Side-chain swaps in a minibinder against a Zierdtviridae tail assembly chaperone

The binder covers a mostly helical surface of this Zierdtviridae tail assembly chaperone, where methionine, phenylalanine, proline and leucine form a nonpolar patch among polar and charged side chains. Every structure and outcome here is a computed prediction, untested by experiment.

Target sequence: MATSFADLVKRSEKRSGTKEPYVLKLGADEPDIVIPKPDAIQAMQSEKASSMMEQLQVLCGSEFPRILDLLKGKDIRVAQDLVTDMWKHWDSDAHEVPGGKAD

Starting binder: SAQEQVFKTIDKYVAMSKETEPKVKEVEKRNPEVSVAFENATNAAVRLLDALIAVGEAGEETEEAAKEIERLTKKLDEAMERVLEILKQN

Predicted structure:
């Protein structure tokens, strides 16, 4: 019995609906930022990223520019907290991310 | 300051991305070079922000770091121009 990497990726994608997207509410009349759960390739790329900004870009995908807009003028450590919170939301606490799960 | 210059260029990237995203999604179906150009702009933005963060963590702005930031700023500007040029040809 063999499991190809493509089969694993397809199975992760076919499980749509088992994890909700990460939603960042902006208040006011701004539309919410909705970030879908990363597929297996995105998750691996995020874990292997050499920087916090690369992790954030990989996870946010097309919403990355809106996220950068929110980070303007803020402590850049907010970006790390955001990455940590996204992984907590998707129930990926079995793996540590930088600045992630305490203890 | 380098921080102000970086964020001015990042602001241009954000504005371009917001305004062009629908067109990029439409054009990429017929010309995948626009997706490559956009990815190059995104990668340059990431690297530019990484360079700024590294300066902040080091507590000093070395001459080499400032040169890298300037280089990455130019790469981001060029990548954004390429995205816009491809969209014009649509």
């Amino acid at each position: 019995m063999a499991t190809s990497f493509a089969d694993l990726v397809k199975r992760s994608e076919k499980r749509s609906g088992t994890k909700e997207p990460y939603v960042l509410k902006l208040g006011a009349d701004e539309p919410d930022i909705v970030i879908p759960k990363p597929d297996a390739i995105q998750a691996m790329q995020s874990e292997k990223a050499s920087s916090m900004m690369e992790q954030l870009q990989v996870l946010c995908g097309s919403e990355f520019p809106r996220i950068l807009d929110l980070l303007k003028g803020k402590d850049i450590r907010v970006a790390q907290d955001l990455v940590t919170d996204m992984w907590k939301h998707w129930d990926s606490d079995a793996h540590e991310v930088p600045g992630g799960k305490a203890d | 300051s380098a921080q102000e210059q970086v964020f001015k260029t990042i602001d241009k990237y954000v504005a371009m991305s917001k305004e062009t995203e629908p067109k990029v999604k439409e054009v990429e179906k017929r010309n995948p070079e626009v997706s490559v150009a956009f990815e190059n702009a995104t990668n340059a933005a990431v690297r530019l922000l990484d360079a700024l963060i590294a300066v902040g963590e080091a507590g000093e702005e070395t001459e080499e770091a400032a040169k890298e930031i300037e280089r990455l700023t130019k790469k981001l500007d060029e990548a954004m121009e390429r995205v816009l040029e491809i969209l014009k040809q649509n």

The binder's first helix lies along target P65, L68, D69 and K72, while its second covers target S51, M53, E54, Q57, F64 and I76. Each step modifies the current lead, initially the starting binder. Swapped residues always belong to the binder, and the partners they touch belong to the target.

The first step is D50→L + I53→F. D50 hydrogen-bonds to S51 and rests on M53, while I53 touches M53 and I76. Bearing these swaps, the binder is predicted to bind far less strongly. It cannot be placed reliably, perhaps because a hydrogen bond is removed as bulk is added.

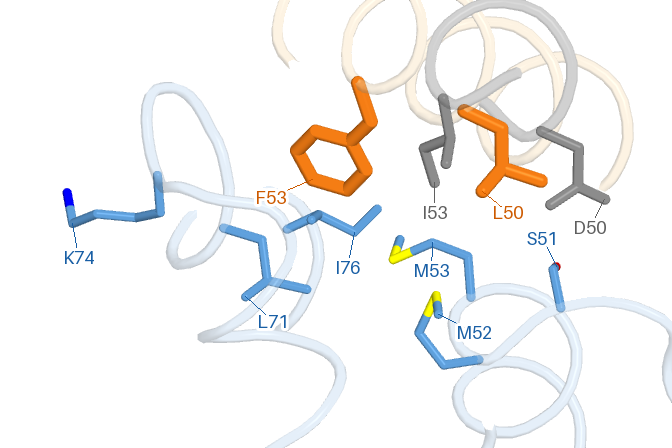
D50→L + I53→F near target S51, M53 and I76, with old side chains gray, new ones orange and target residues blue. Only one of the repeated predictions is pictured each time, with dashes for its possible hydrogen bonds; the description keeps to bonds found in a majority of the models.

V14→W + E21→H changes the first helix, where V14 sits against P65, L68 and D69, and E21 grazes S62. The pair seems to diminish predicted affinity greatly. No dependable pose emerges; tryptophan may be too large for the valine's space.

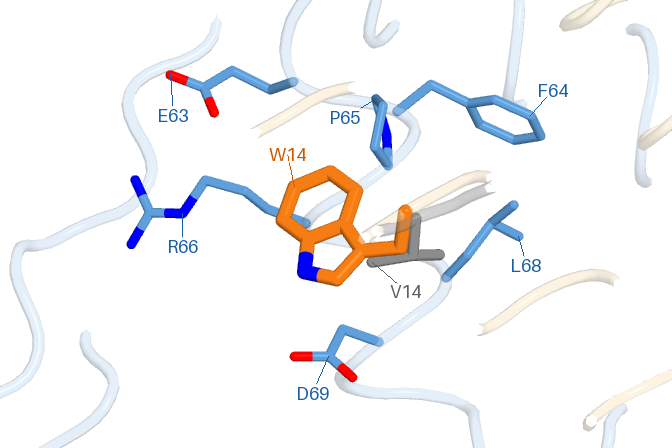
V14→W, overlaid on the earlier pose, near target P65, L68 and D69.

In I10→W + V46→H, the isoleucine only brushes L68, whereas the valine nestles among M53, E54, Q57 and F64. The change sharply weakens modelled binding. The pose is uncertain, and either a bulky indole or a polar imidazole could disrupt the packing.

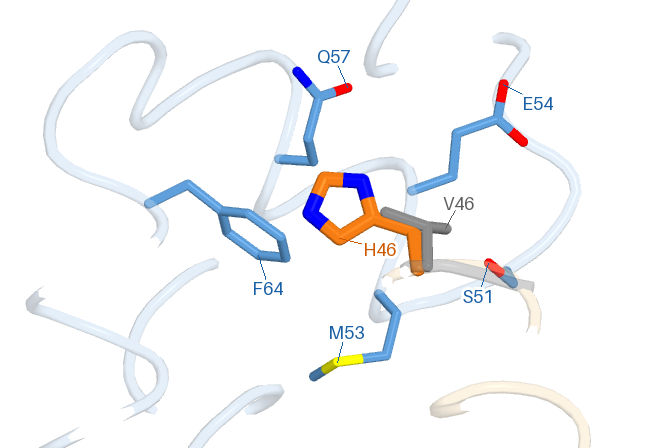
V46→H, overlaid on the earlier pose, among target M53, E54, Q57 and F64.

T42→S + L49→F replaces a threonine lying against Q57 and F64 and a leucine lying against M53 and L68. Predicted binding is greatly improved, and this becomes the current lead. S42 hydrogen-bonds to Q57, as binder N43 now does, and F49 extends to L71 and K72, although binder K18 loses its salt bridge to D69. The hydrogen bonds and broader packing may both contribute.

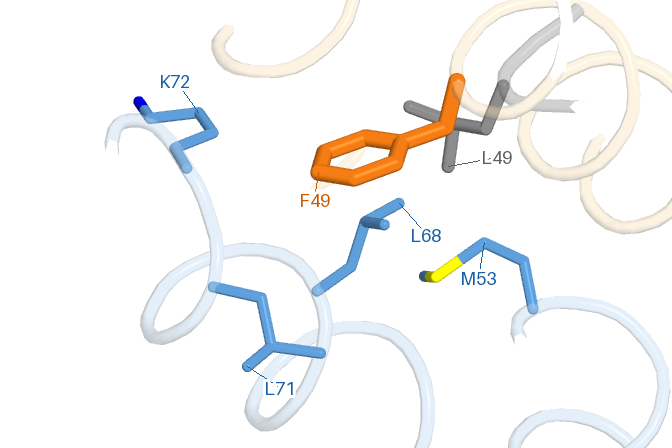
L49→F beside target M53, L68, L71 and K72.

Next is D11→E + E21→D. D11 forms a salt bridge with K72 near the like-charged D69, and E21 skims S62. With these swaps, the binder is expected to bind much less strongly. E11 keeps the bridge, D21 has no lasting partner, and binder I10 leaves K72. These small changes hardly explain the loss.

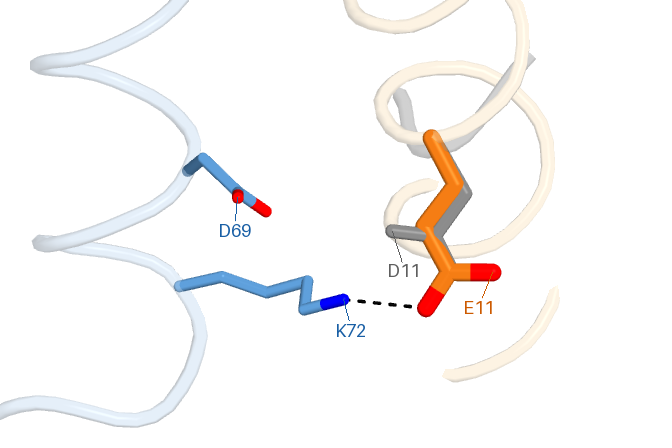
D11→E beside target D69 and K72.

S42→H + I53→V alters the serine bonded to Q57 and the isoleucine touching M53 and I76. The pair appears to reduce computed affinity steeply. With no trustworthy pose, crowding by histidine and the shorter reach of valine are only possible causes.

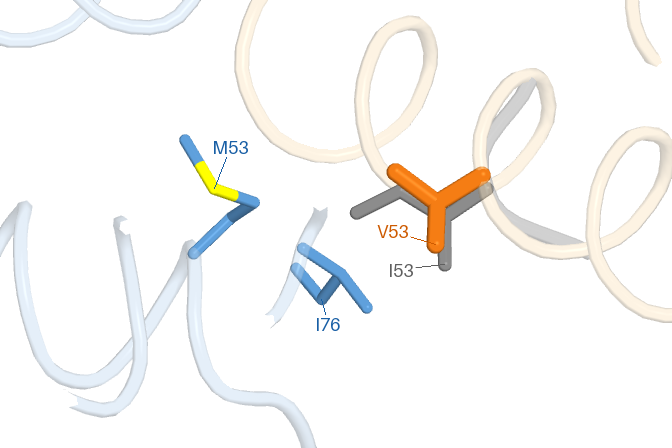
I53→V, overlaid on the earlier pose, near target M53 and I76.

F7→D + E39→Q replaces a ring resting on K72 and G73 and a glutamate with no regular partner. The change improves predicted binding and is carried forward. D7 still touches K72 and adds a hydrogen bond to the G73 backbone, Q39 grazes Q57, and binder F49 withdraws from L71 and K72. A small acid plausibly suits this lysine-bearing target loop, though its effect is not isolated.

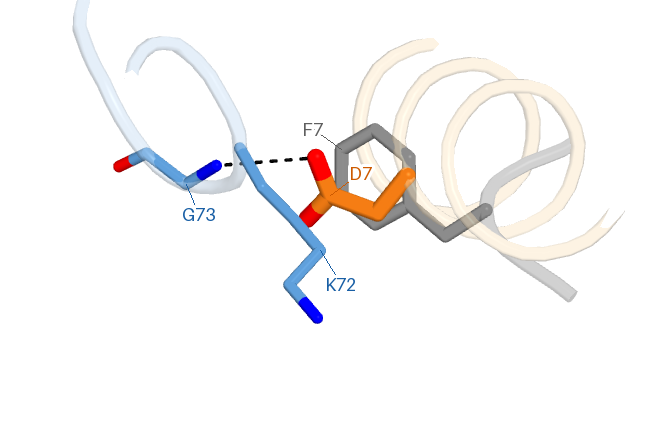
F7→D beside target K72 and G73.

In V36→I + F49→L, the valine has no consistent contact and the ring covers M53 and L68. Modelled binding is essentially preserved, and the current lead stays. L49 touches the same partners, suggesting that the ring is dispensable in this background.

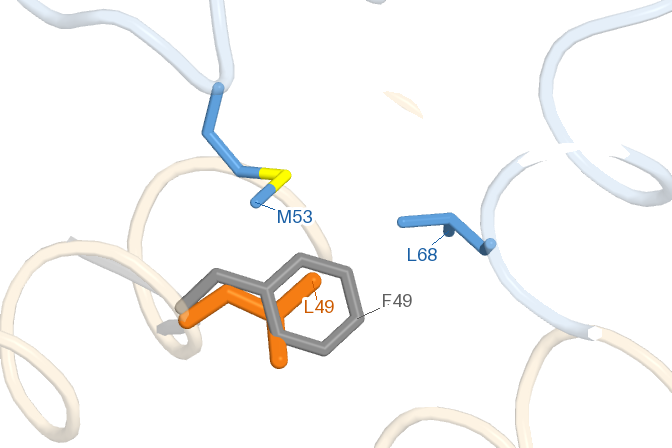
F49→L against target M53 and L68.

Q3→F + S42→D changes a glutamine that brushes G73 and K74 and the serine bonded to Q57. So modified, the binder is predicted to bind far less strongly. Its placement is unresolved, but a charge beside nonpolar target F64 may be costly.

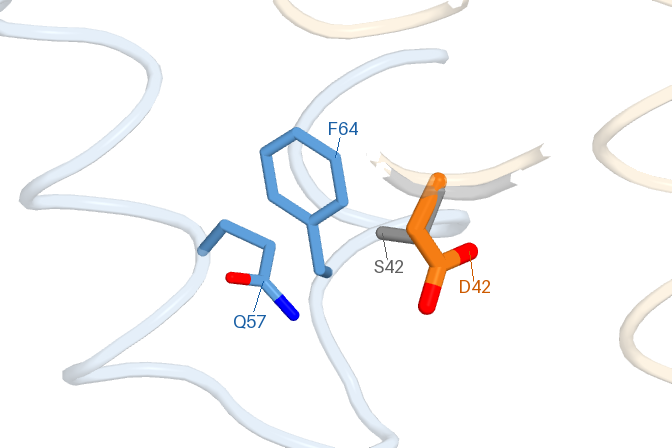
S42→D near target Q57 and F64.

Y13→F + E28→G involves a tyrosine lying on L68 and a glutamate without a steady partner. The pair seems to diminish predicted affinity. F13 adds P65, but binder V14 leaves that proline, binder D7 loses its bond to G73, and binder I53 leaves M53. Glycine might also loosen the first helix.

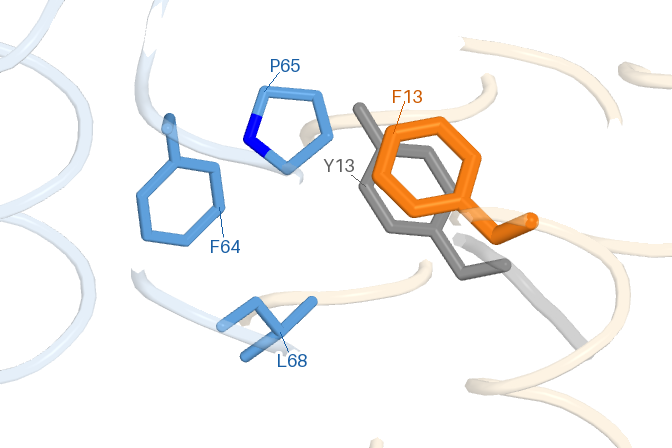
Y13→F near target F64, P65 and L68.

D11→E + R47→N replaces residues that form salt bridges with K72 and E54, respectively. The change has little effect on computed binding and is not kept. E11 only grazes K72 and N47 has no stable contact, so neither bridge looks essential, though new packing elsewhere may compensate.

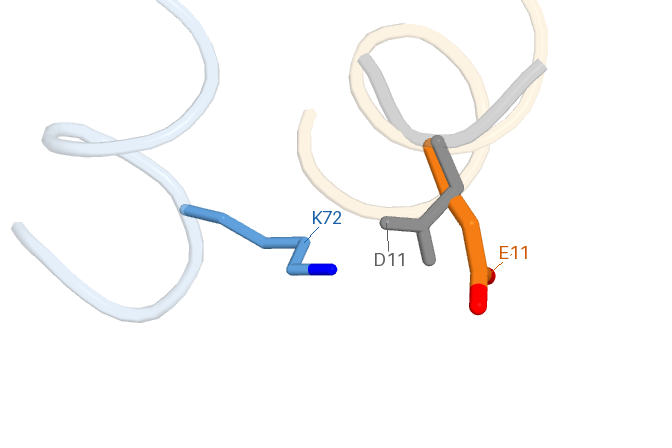
D11→E beside target K72.

In N43→G + F49→I, the asparagine hydrogen-bonds to Q57 and the ring lies on M53 and L68. Predicted binding under this pair is impaired. I49 keeps those partners, but G43 scarcely reaches Q57 and binder I53 slips off M53. The lost bond, glycine's flexibility or isoleucine's branching could be responsible.

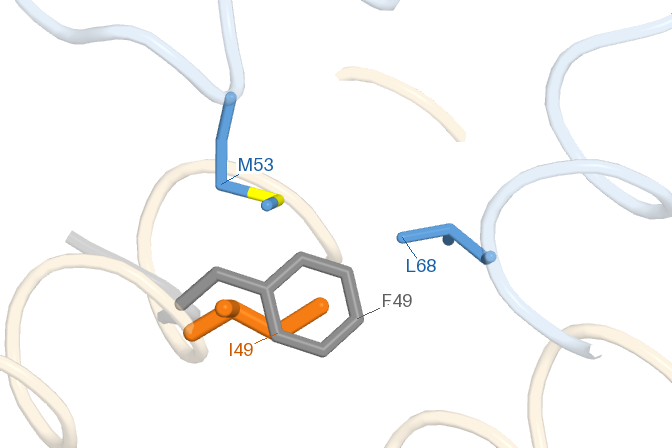
F49→I against target M53 and L68.

E21→L + S42→T changes the glutamate skimming S62 and the serine bonded to Q57. Bearing both, the binder is expected to bind with about unchanged strength, and the current lead stands. L21 finds no partner, while T42 leans on Q57 and F64. That packing may offset the hydrogen bonds lost from binder positions 42 and 43.

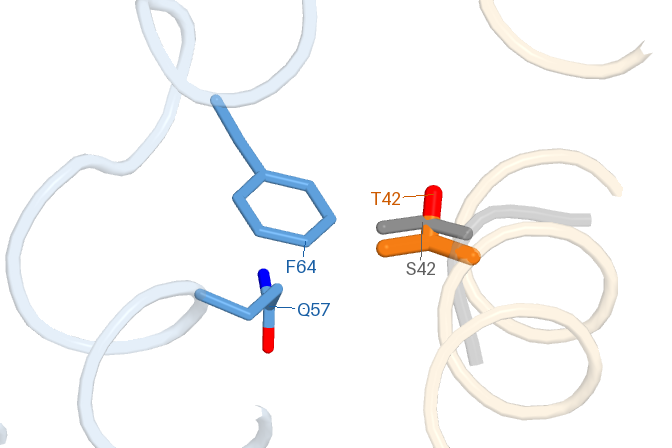
S42→T beside target Q57 and F64.

Y13→F + N43→S replaces the tyrosine on L68 and the asparagine bonded to Q57. The pair appears to lower modelled affinity. S43 keeps the bond and F13 adds P65, but binder D7 again loses its G73 bond, and binder V14 and I53 leave P65 and M53. Those shifts may outweigh the gain.

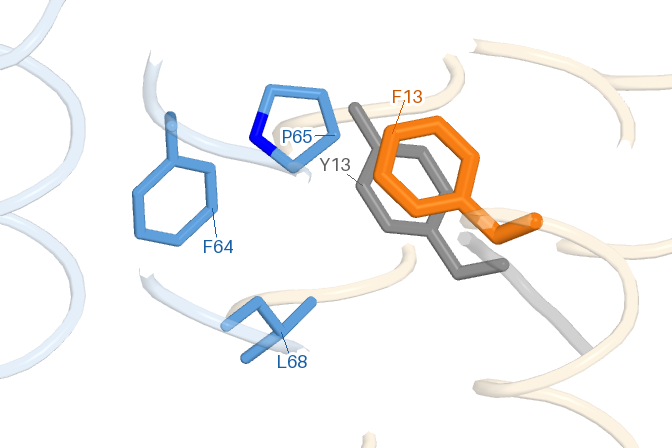
Y13→F with target F64, P65 and L68.

In D7→N + N43→Q, the aspartate touches K72 and bonds to the G73 backbone, and the asparagine bonds to Q57. The change greatly weakens predicted binding. N7 retains only the K72 contact and Q43 merely brushes Q57, suggesting that these hydrogen bonds are sensitive to charge and length.

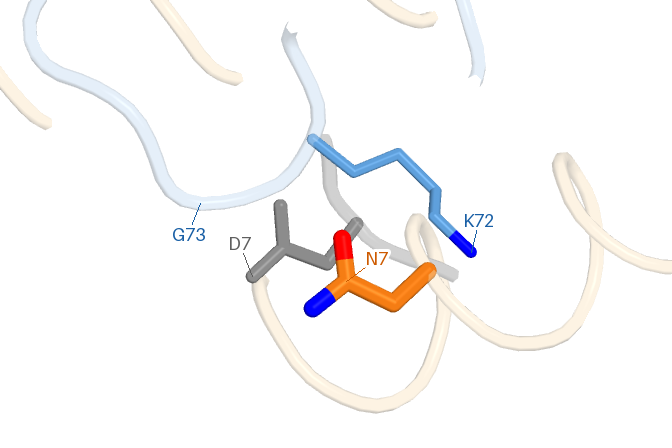
D7→N beside target K72 and G73.

I10→V + F49→A shortens side chains that meet at L68, with I10 also on K72 and F49 on M53. Computed binding is severely impaired. V10 keeps only L68, A49 hardly touches M53, and binder D7 loses its G73 bond. The smaller residues probably leave the nonpolar patch underfilled.

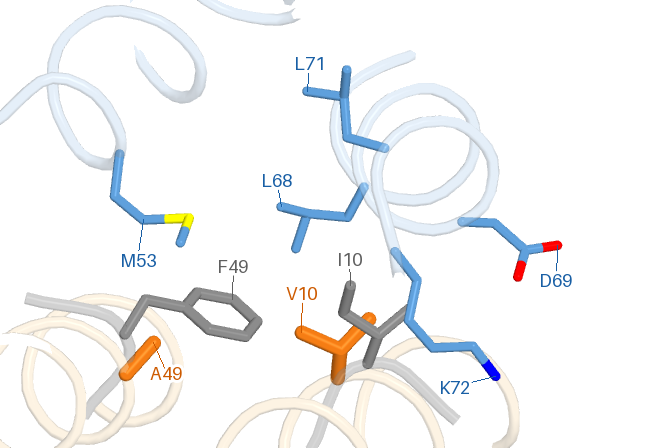
I10→V + F49→A near target M53, L68 and K72.

D7→Q + S42→V replaces the hydrogen-bond partners of G73 and Q57. With these swaps, the binder is predicted to bind much less strongly. Q7 just grazes K72, V42 rests on Q57, and binder N43 loses its bond there. Giving up hydrogen bonds on both helices is a likely cause.

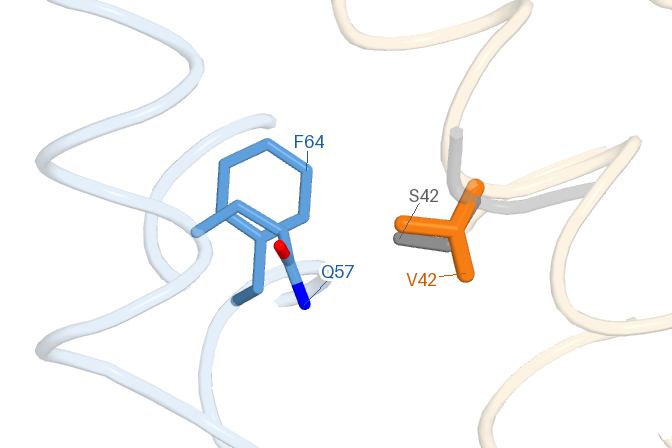
S42→V near target Q57 and F64.

In K18→E + N43→L, the lysine currently has no steady partner and the asparagine bonds to Q57. The pair seems to diminish computed affinity. Neither new residue holds a contact. Leucine's side chain cannot hydrogen-bond, and glutamate may be unwelcome near target D69.

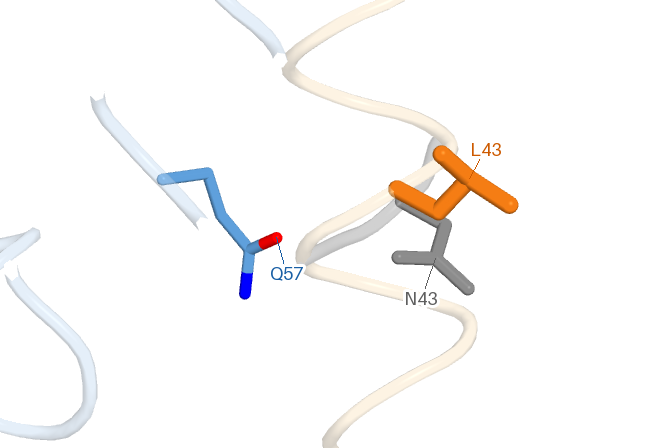
N43→L near target Q57.

V6→I + Y13→F changes a valine without a regular contact and the tyrosine on L68. The pair improves predicted binding and becomes the current lead. I6 brushes I76, F13 spans P65 and L68, and binder D11 no longer sits close to D69. Unlike in the earlier Y13→F steps, binder D7 keeps its G73 bond, so the result plausibly depends on the accompanying swap.

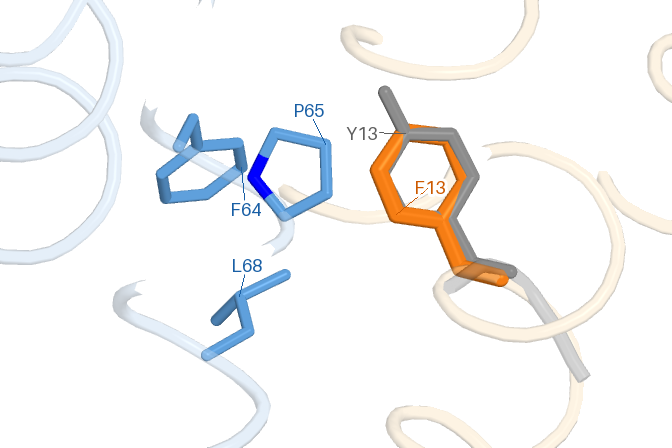
Y13→F beside target F64, P65 and L68.

The best design carries V6→I + F7→D + Y13→F + E39→Q + T42→S + L49→F. It is predicted to bind far better than the start, with a confidently modelled interface.

Final binder: SAQEQIDKTIDKFVAMSKETEPKVKEVEKRNPEVSVAFQNASNAAVRLFDALIAVGEAGEETEEAAKEIERLTKKLDEAMERVLEILKQN

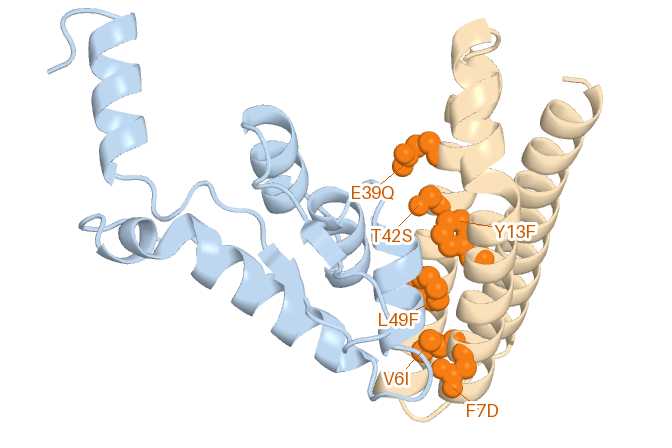
The final complex, with the target pale blue, the binder pale orange and side chains that differ from the start as orange spheres.

The predictions favor a well-filled nonpolar core, with binder I10, F13, V14, V46, F49 and I53 covering target M53, F64, P65, L68 and I76. Position 49 suits phenylalanine, or leucine in some settings. Around the core they favor short polar side chains: aspartate at binder position 7 for the G73 backbone, serine at 42 and asparagine at 43 for Q57, and aspartate at 50 for S51. Threonine is also tolerated at 42.

Because every swap comes paired, warnings about single positions are inferences. The predictions disfavor tryptophan at binder position 10 or 14, histidine at 42 or 46, an acid at 42, shrinking 10 and 49 together, glycine within the helices, and changes that break the hydrogen bond to the target's G73 backbone.